# A nanobody against phosphoribosyl-ATP pyrophosphatase

The target was phosphoribosyl-ATP pyrophosphatase, an enzyme of histidine biosynthesis, from the Terrabacteria group. Its binding site combined helical surfaces with adjoining loops.

Target sequence: MGIIQELYRVINSRRGQSRPGSYTAYLFEQGEDKILKKVGEEAAEVIIAAKNGEATALTGEIADLIYHLLVLLAWHGLSPSDVRAVLAARRNKNLVDEVNTAHRPQERGMMVDNDSRRSMKNY

Starting nanobody: EVQLVESGGGLVQAGGSLRLSCVASGIDVERYLHAWYRQPPGNERDWVATINPLGTSYADSVKGRFTVSRDNAKNTLYLQMNSLEPEDTATYYCWDQNSRIWGQGTLVTVSS

Predicted starting complex, target first:
């Protein structure tokens, strides 16, 4: 939250800057194809780290992927808030669906049926 | 020739408004990412706002007060600055990502 927005601001400040030693400035200098390549590479590293079962490596690779996704957002003039809005809209739809389901008559719990058809739900 | 020319800067009282313009030549303002930056006296150039075909984004310090827009017919970008504060004093630059060029800047001074 706070760190994501702070990183996003810094990333945007690196656009168009000649800044020795700045990896972000280098990414913007190289352009979209380089940024996209890094997103793909970091996603692959996440997969590898997960399969290797090393928790510290996995969180590191996820952080690297998130960072490059932020650069990609900045490249396209999109923001972390745009992503949050999509996620929030999906969550709100699920909550509405859950309320509507709860308002409907509930499925009866698993009852012993003499004709004996077990419900897949466990009551 | 590829060129960006900012204008509309000047001296304004705190709480006032200004609209900056960035006229583009040889650059298509409709198609690619463009941005506004500012450089306060004695400080580094800092990001203000971005516009592209997908949308707009703003630095937290200007959100709700500044609006970036474009007029494709005039090939011009705008920065509407409302509720100006002395901390908004800076030289304002526009940037085109496709050609990777800056304008020469326009000075905004906000007095208290």
């Amino acid at each position: 939250m706070g760190i994501i927005q702070e990183l996003y601001r810094v990333i945007n400040s690196r656009r168009g800057q000649s800044r020795p030693g700045s990896y972000t400035a280098y990414l913007f200098e190289q352009g979209e194809d380089k940024i996209l390549k890094k997103v793909g590479e970091e996603a692959a590293e996440v997969i590898i780290a997960a399969k290797n079962g090393e928790a510290t490596a996995l969180t590191g690779e996820i952080a690297d992927l998130i960072y490059h996704l932020l650069v990609l957002l900045a490249w396209h003039g999109l923001s972390p808030s745009d992503v949050r809005a999509v996620l929030a809209a999906r969550r709100n739809k699920n909550l509405v669906d859950e309320v509507n389901t709860a308002h409907r008559p509930q499925e009866r719990g698993m009852m012993v049926d003499n004709d004996s058809r077990r419900s897949m739900k466990n009551y | 020739e590829v060129q960006l020319v900012e204008s509309g800067g000047g001296l304004v009282q705190a709480g006032g408004s200004l609209r900056l313009s960035c006229v583009a030549s040889g650059i298509d303002v409709e198609r690619y990412l463009h941005a506004w930056y500012r450089q306060p006296p004695g400080n580094e150039r800092d990001w203000v706002a971005t516009i592209n075909p997908l949308g707009t984004s703003y630095a937290d310090s200007v959100k709700g007060r500044f609006t970036v827009s474009r007029d494709n017919a005039k090939n011009t970008l705008y920065l509407q600055m409302n509720s100006l504060e002395p901390e908004d004093t800076a030289t304002y630059y526009c940037w085109d990502q496709n050609s990777r060029i800056w304008g020469q800047g326009t000075l905004v001074t906000v007095s208290s």

All structures and outcomes here came from prediction, not from measurement. Numbering runs sequentially along each chain and follows no antibody scheme.

At the start, the binder's framework paired Glu44 with target Arg19 and Asp46 with target Arg9, while its CDR loops reached target Arg15, Glu29 and the stretch from Trp75 to Leu78. Each round mutated the reference, the best binder so far.

## Round 1: valine in place of Gly55, alanine in place of Thr56

This CDR2 pair gave tighter computed binding and became the reference. Neither original residue had a steady contact. Val55 only grazed target Gly77, Leu78 and Asp82, and Ala56 made no lasting contact. Binder Ser57 gained a hydrogen bond to the target's Gly77 backbone, while binder Leu54 left target Leu78. The benefit may have come from a repositioned loop.

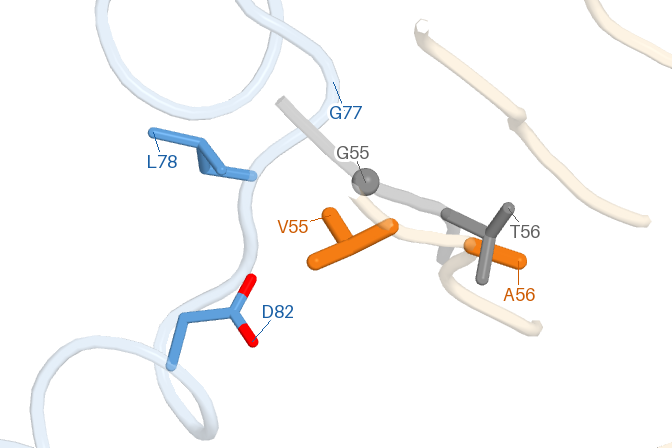
Valine in place of Gly55 and alanine in place of Thr56 near target Gly77, Leu78 and Asp82, with old side chains gray, new ones orange and target residues blue. Throughout, dashed lines are the polar contacts of just the one model drawn; the text follows the consensus of the predictions, so the two can differ.

## Round 2: alanine in place of Leu33, lysine in place of Arg100

This variant was thought to be far less able to bind and was discarded. In CDR1, Leu33 had packed against target Arg15, His76 and Gly77; in CDR3, Arg100 had hydrogen-bonded to the backbone of target Glu29. Alanine may have left a gap, but no reliable pose emerged to show it.

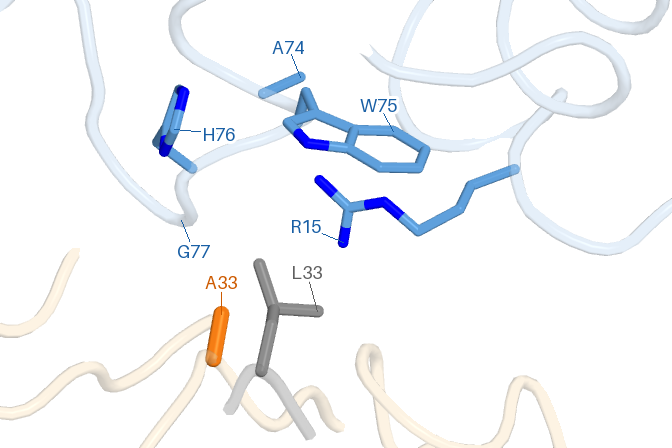
Alanine in place of Leu33, with target Arg15, His76 and Gly77.

## Round 3: serine in place of Thr50, methionine in place of Arg100

The prediction was greatly weakened binding, so the reference stood. Thr50 in CDR2 had only brushed target Asn12, Arg15 and Gly77. Methionine lacks arginine's side-chain donors for the bond to target Glu29, a possible cost, though the complex could not be placed with confidence.

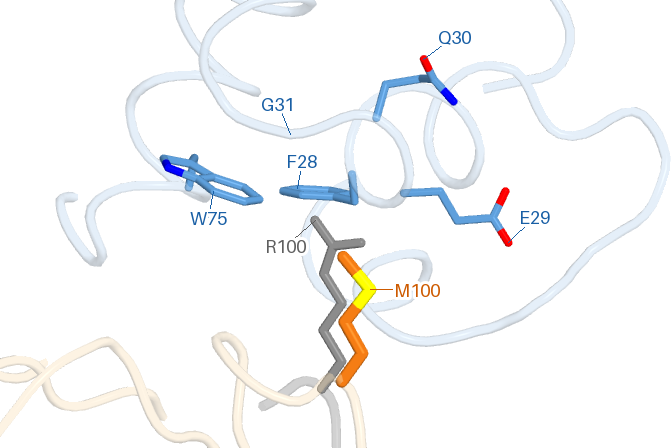
Methionine in place of Arg100, with target Phe28, Glu29 and Gln30.

## Round 4: valine in place of Leu33

With this mutation, binding was likely to be better, and it was carried forward. Valine kept the packing on target His76 and Gly77 but gave up Arg15. Binder Thr50 now hydrogen-bonded to that arginine and packed on Gly77, and binder Asn52 gained a bond to the Gly77 backbone as Ser57 lost its own. The shorter hydrophobic side chain perhaps let CDR2 settle closer.

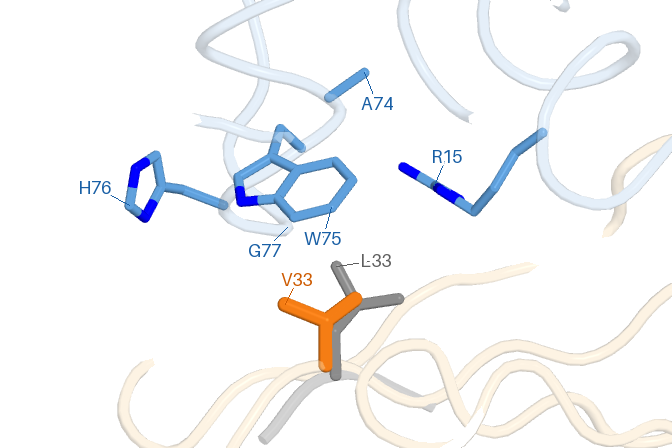
Valine in place of Leu33, with target Arg15, His76 and Gly77.

## Round 5: threonine in place of Val33, aspartate in place of Asn52

These mutations were predicted to be strongly unfavorable and were dropped. Asn52 had packed on target Gly77 and hydrogen-bonded to the backbone of both His76 and Gly77. Aspartate lacks its amide donor, and threonine adds a hydroxyl where valine had packed. With no dependable pose, either could have been responsible.

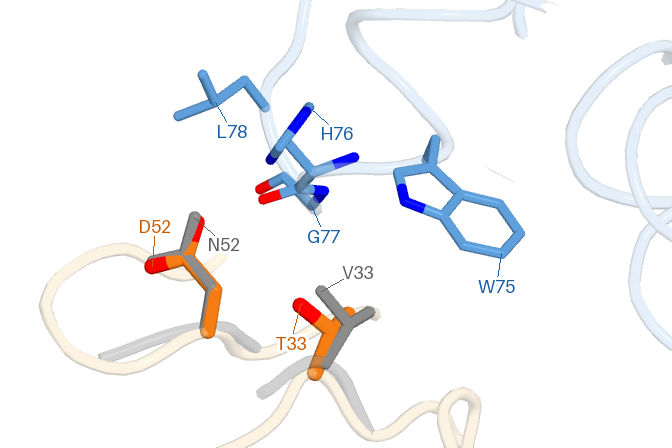
Aspartate in place of Asn52 and threonine in place of Val33, laid onto the earlier pose beside target His76 and Gly77.

## Round 6: threonine in place of Val33, phenylalanine in place of Asn52

Adding this pair was expected to make binding much weaker, and it was not kept. The pose was again uncertain. Phenylalanine's bulky ring could not reproduce asparagine's hydrogen bonds to the target backbone, although threonine may also have contributed.

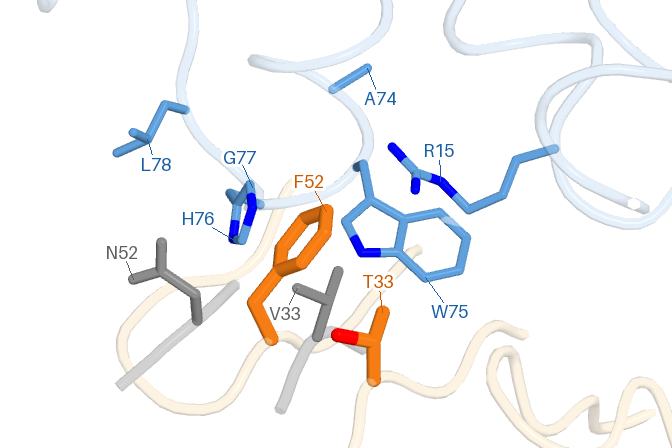
Phenylalanine in place of Asn52 and threonine in place of Val33, near target Trp75, His76 and Gly77.

## Round 7: aspartate in place of Val33, glutamine in place of Asn52

Computed binding was far weaker, leaving the reference unchanged. Aspartate brought charge to a position that had packed on target His76 and Gly77, and glutamine extended the amide by one carbon. Both were plausible misfits, but no convincing complex was obtained.

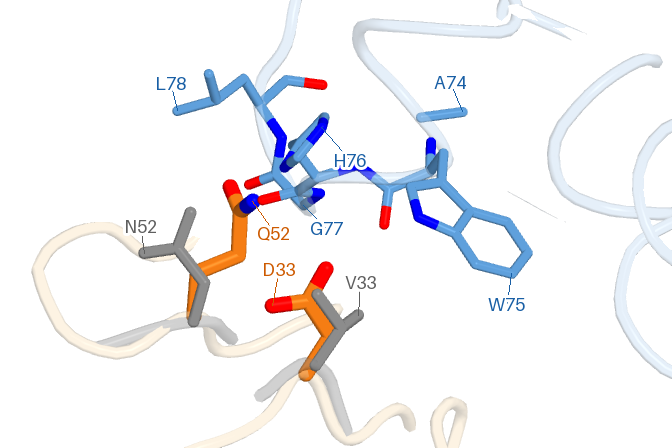
Glutamine in place of Asn52 and aspartate in place of Val33, laid onto the earlier pose beside target His76 and Gly77.

## Round 8: isoleucine in place of Leu54, asparagine in place of Ser57

This CDR2 variant was thought to be better able to bind and became the reference. Position 54 had no steady contact before or after. Where Ser57 had merely skimmed the target, Asn57 hydrogen-bonded to the Gly77 backbone, Ser79 and Asp82, and packed on Ser79. Binder Thr50 lost its bond to target Arg15. An amide that both donates and accepts seemed suited to this polar patch, though its effect was not isolated.

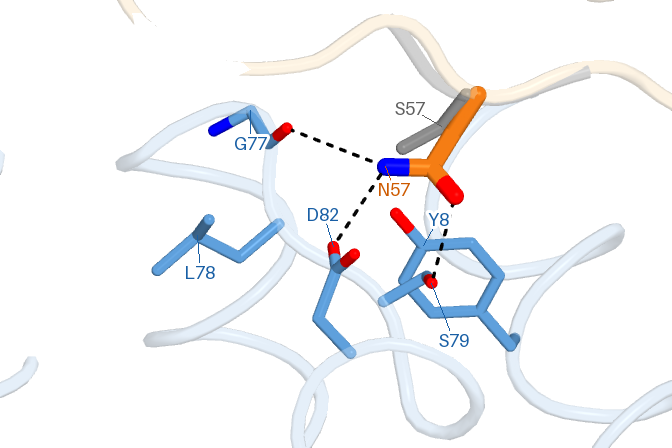
Asparagine in place of Ser57, with target Gly77, Ser79 and Asp82.

## Round 9: glutamate in place of Val55, glutamate in place of Gln97

Binding was predicted to be sharply weakened, and the pair was set aside. Gln97 in CDR3 had hydrogen-bonded to target Arg15 and the Trp75 backbone, and packed on Trp75. Glutamate lacks the amide donor, and at position 55 it might have repelled target Asp82. An unreliable pose left both ideas tentative.

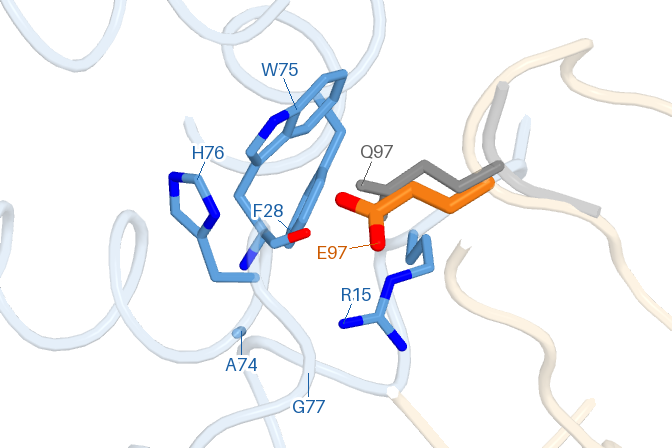
Glutamate in place of Gln97, laid onto the earlier pose beside target Arg15 and Trp75.

## Round 10: glutamine in place of Asn57, lysine in place of Arg100

With these mutations, binding was likely to be far poorer, so the reference remained. Gln57 still bonded to target Ser79 and Asp82 and packed on Leu78 and Ser79, but missed the Gly77 backbone. Lys100 rested against target Glu29 without a hydrogen bond. Binder Thr50 traded packing on target Gly77 for a bond to Arg15. The lost backbone bonds may have outweighed the gains.

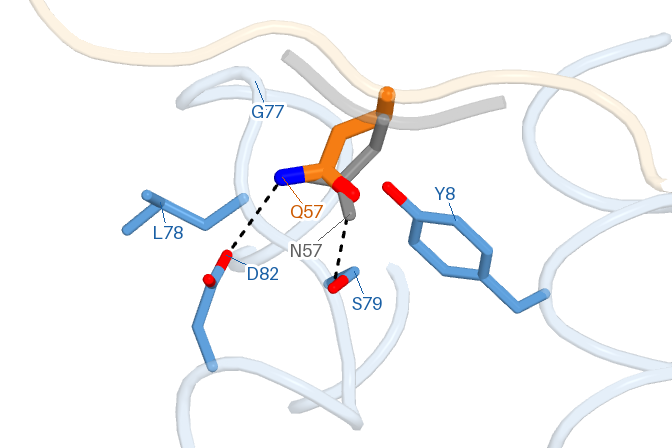
Glutamine in place of Asn57, with target Gly77, Leu78, Ser79 and Asp82.

## Round 11: valine in place of Thr50, lysine in place of Arg100

This pair was roughly neutral for predicted binding and was not adopted. Val50 packed on target Gly77 as the similarly shaped threonine had, and Lys100 preserved the bond to the target's Glu29 backbone. Lysine could thus be tolerated, casting suspicion on its partner mutations in rounds 2 and 10.

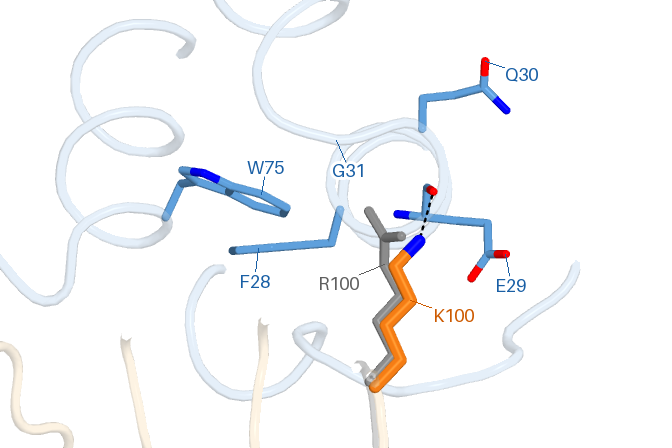
Lysine in place of Arg100, with target Phe28, Glu29 and Gln30.

## Round 12: tyrosine in place of Asn57, threonine in place of Arg100

Adding these mutations was expected to weaken binding greatly, and neither was retained. No trustworthy pose was found. Tyrosine may have been too large for asparagine's niche among target Gly77, Ser79 and Asp82, and threonine too short to reach target Glu29.

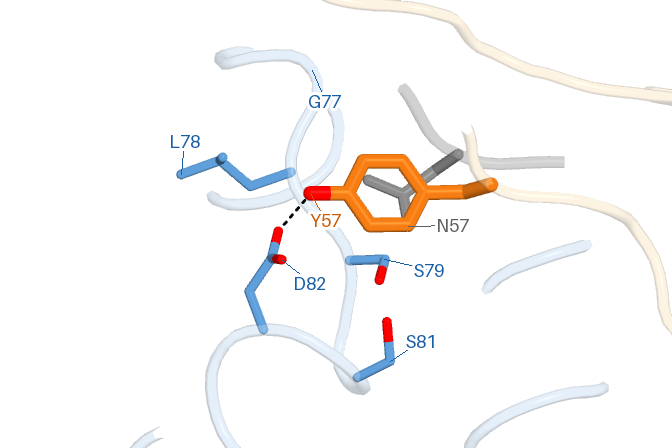
Tyrosine in place of Asn57, with target Gly77, Ser79 and Asp82.

## Round 13: isoleucine in place of Asn57, lysine in place of Arg100

The computation gave much weaker binding, and the reference held. The pose was uncertain, but lysine's earlier tolerance pointed toward isoleucine, whose side chain cannot hydrogen-bond to target Gly77, Ser79 or Asp82.

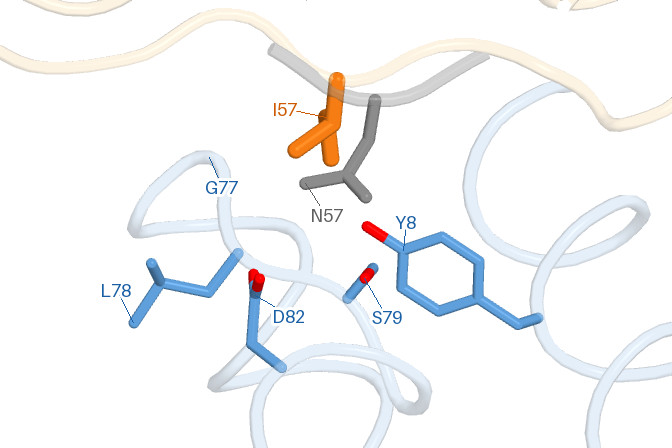
Isoleucine in place of Asn57, with target Gly77, Ser79 and Asp82.

## Round 14: leucine in place of Gln97, threonine in place of Arg100

This CDR3 variant was thought to be much less able to bind and was discarded. Leu97 still packed on target Trp75 but lost both the Arg15 and Trp75 hydrogen bonds, and Thr100 made no steady contact. Binder Tyr37 also lost its bond to target Arg15, while the backbone of binder Trp47 gained one to target Ser13. Packing apparently could not replace the missing polar contacts.

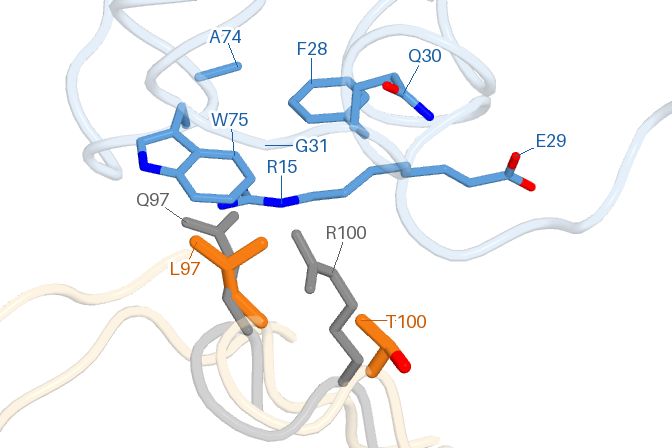
Leucine in place of Gln97 and threonine in place of Arg100, near target Arg15, Glu29 and Trp75.

## Round 15: leucine in place of Asn52

Predicted binding fell steeply, and asparagine stayed. Although no confident model resulted, this single mutation isolated position 52. Leucine is close to asparagine in size but nonpolar, suggesting that the bonds to the backbone of target His76 and Gly77 mattered.

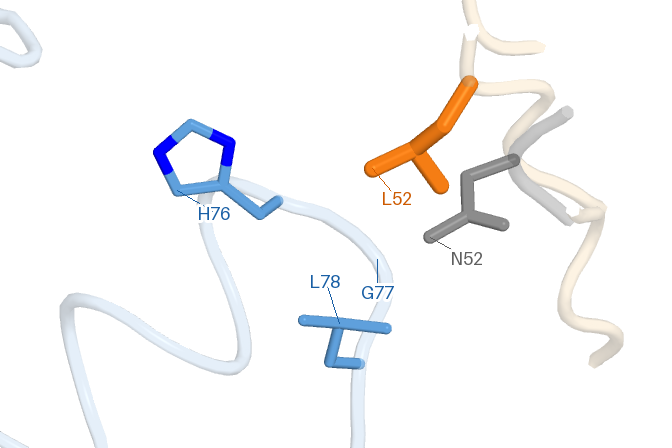
Leucine in place of Asn52, with target His76, Gly77 and Leu78.

## Round 16: isoleucine in place of Thr50, arginine in place of Asn52

With this pair, binding was likely to be far poorer, and it was dropped. Both original residues had packed on target Gly77. Larger replacements may have crowded it and disrupted the backbone bonds at position 52, but the pose was too uncertain to tell.

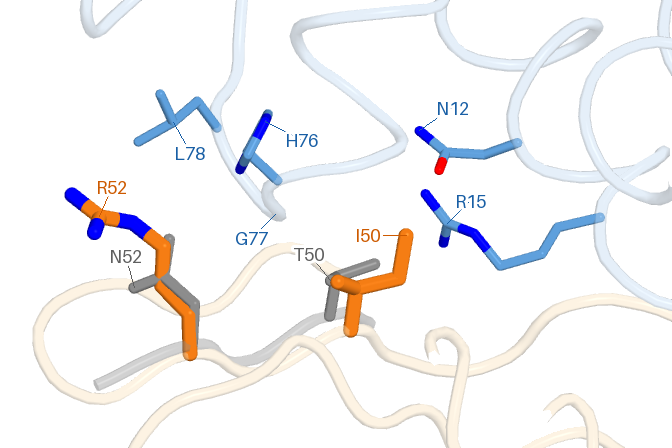
Arginine in place of Asn52 and isoleucine in place of Thr50, near target Arg15, His76 and Gly77.

## The final design

The best design overall came from round 8 and carried Val33, Ile54, Val55, Ala56 and Asn57. It was predicted to bind far better than the starting nanobody, with a confidently modelled interface.

Final sequence: EVQLVESGGGLVQAGGSLRLSCVASGIDVERYVHAWYRQPPGNERDWVATINPIVANYADSVKGRFTVSRDNAKNTLYLQMNSLEPEDTATYYCWDQNSRIWGQGTLVTVSS

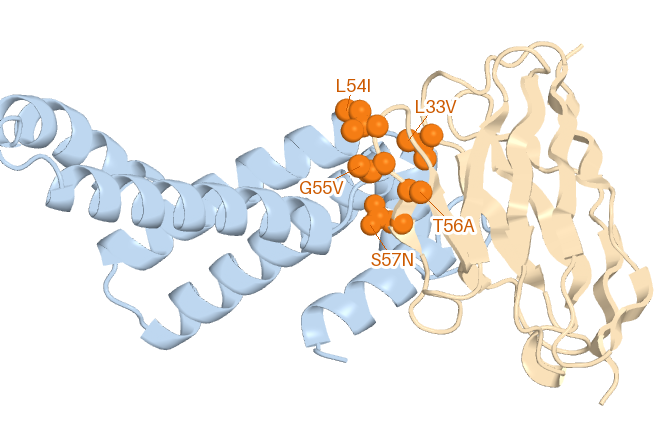
The final complex, with the target pale blue, the binder pale orange and side chains that differ from the start as orange spheres.

## What the target wanted from a binder

The predictions favored a close fit around the target's His76–Gly77 backbone: a compact hydrophobic valine at binder position 33, threonine or valine at 50, and short asparagine amides at 52 and 57, the latter also reaching target Ser79 and Asp82. In CDR3 they favored glutamine at 97, bridging target Arg15 and Trp75, and a long basic donor at 100 for the target's Glu29 backbone.

Other binder contacts were never mutated, so their importance remained untested. These were the Glu44 and Asp46 salt bridges, the Tyr37 hydrogen bonds, Trp47 on target Tyr8 and Asn12, and Trp95 and Trp102 around target Gly16.

The predictions argued most directly against replacing binder Asn52. Paired mutations also suggested avoiding longer or nonpolar residues at 57, very small or polar ones at 33, loss of the amide at 97 and uncharged residues at 100.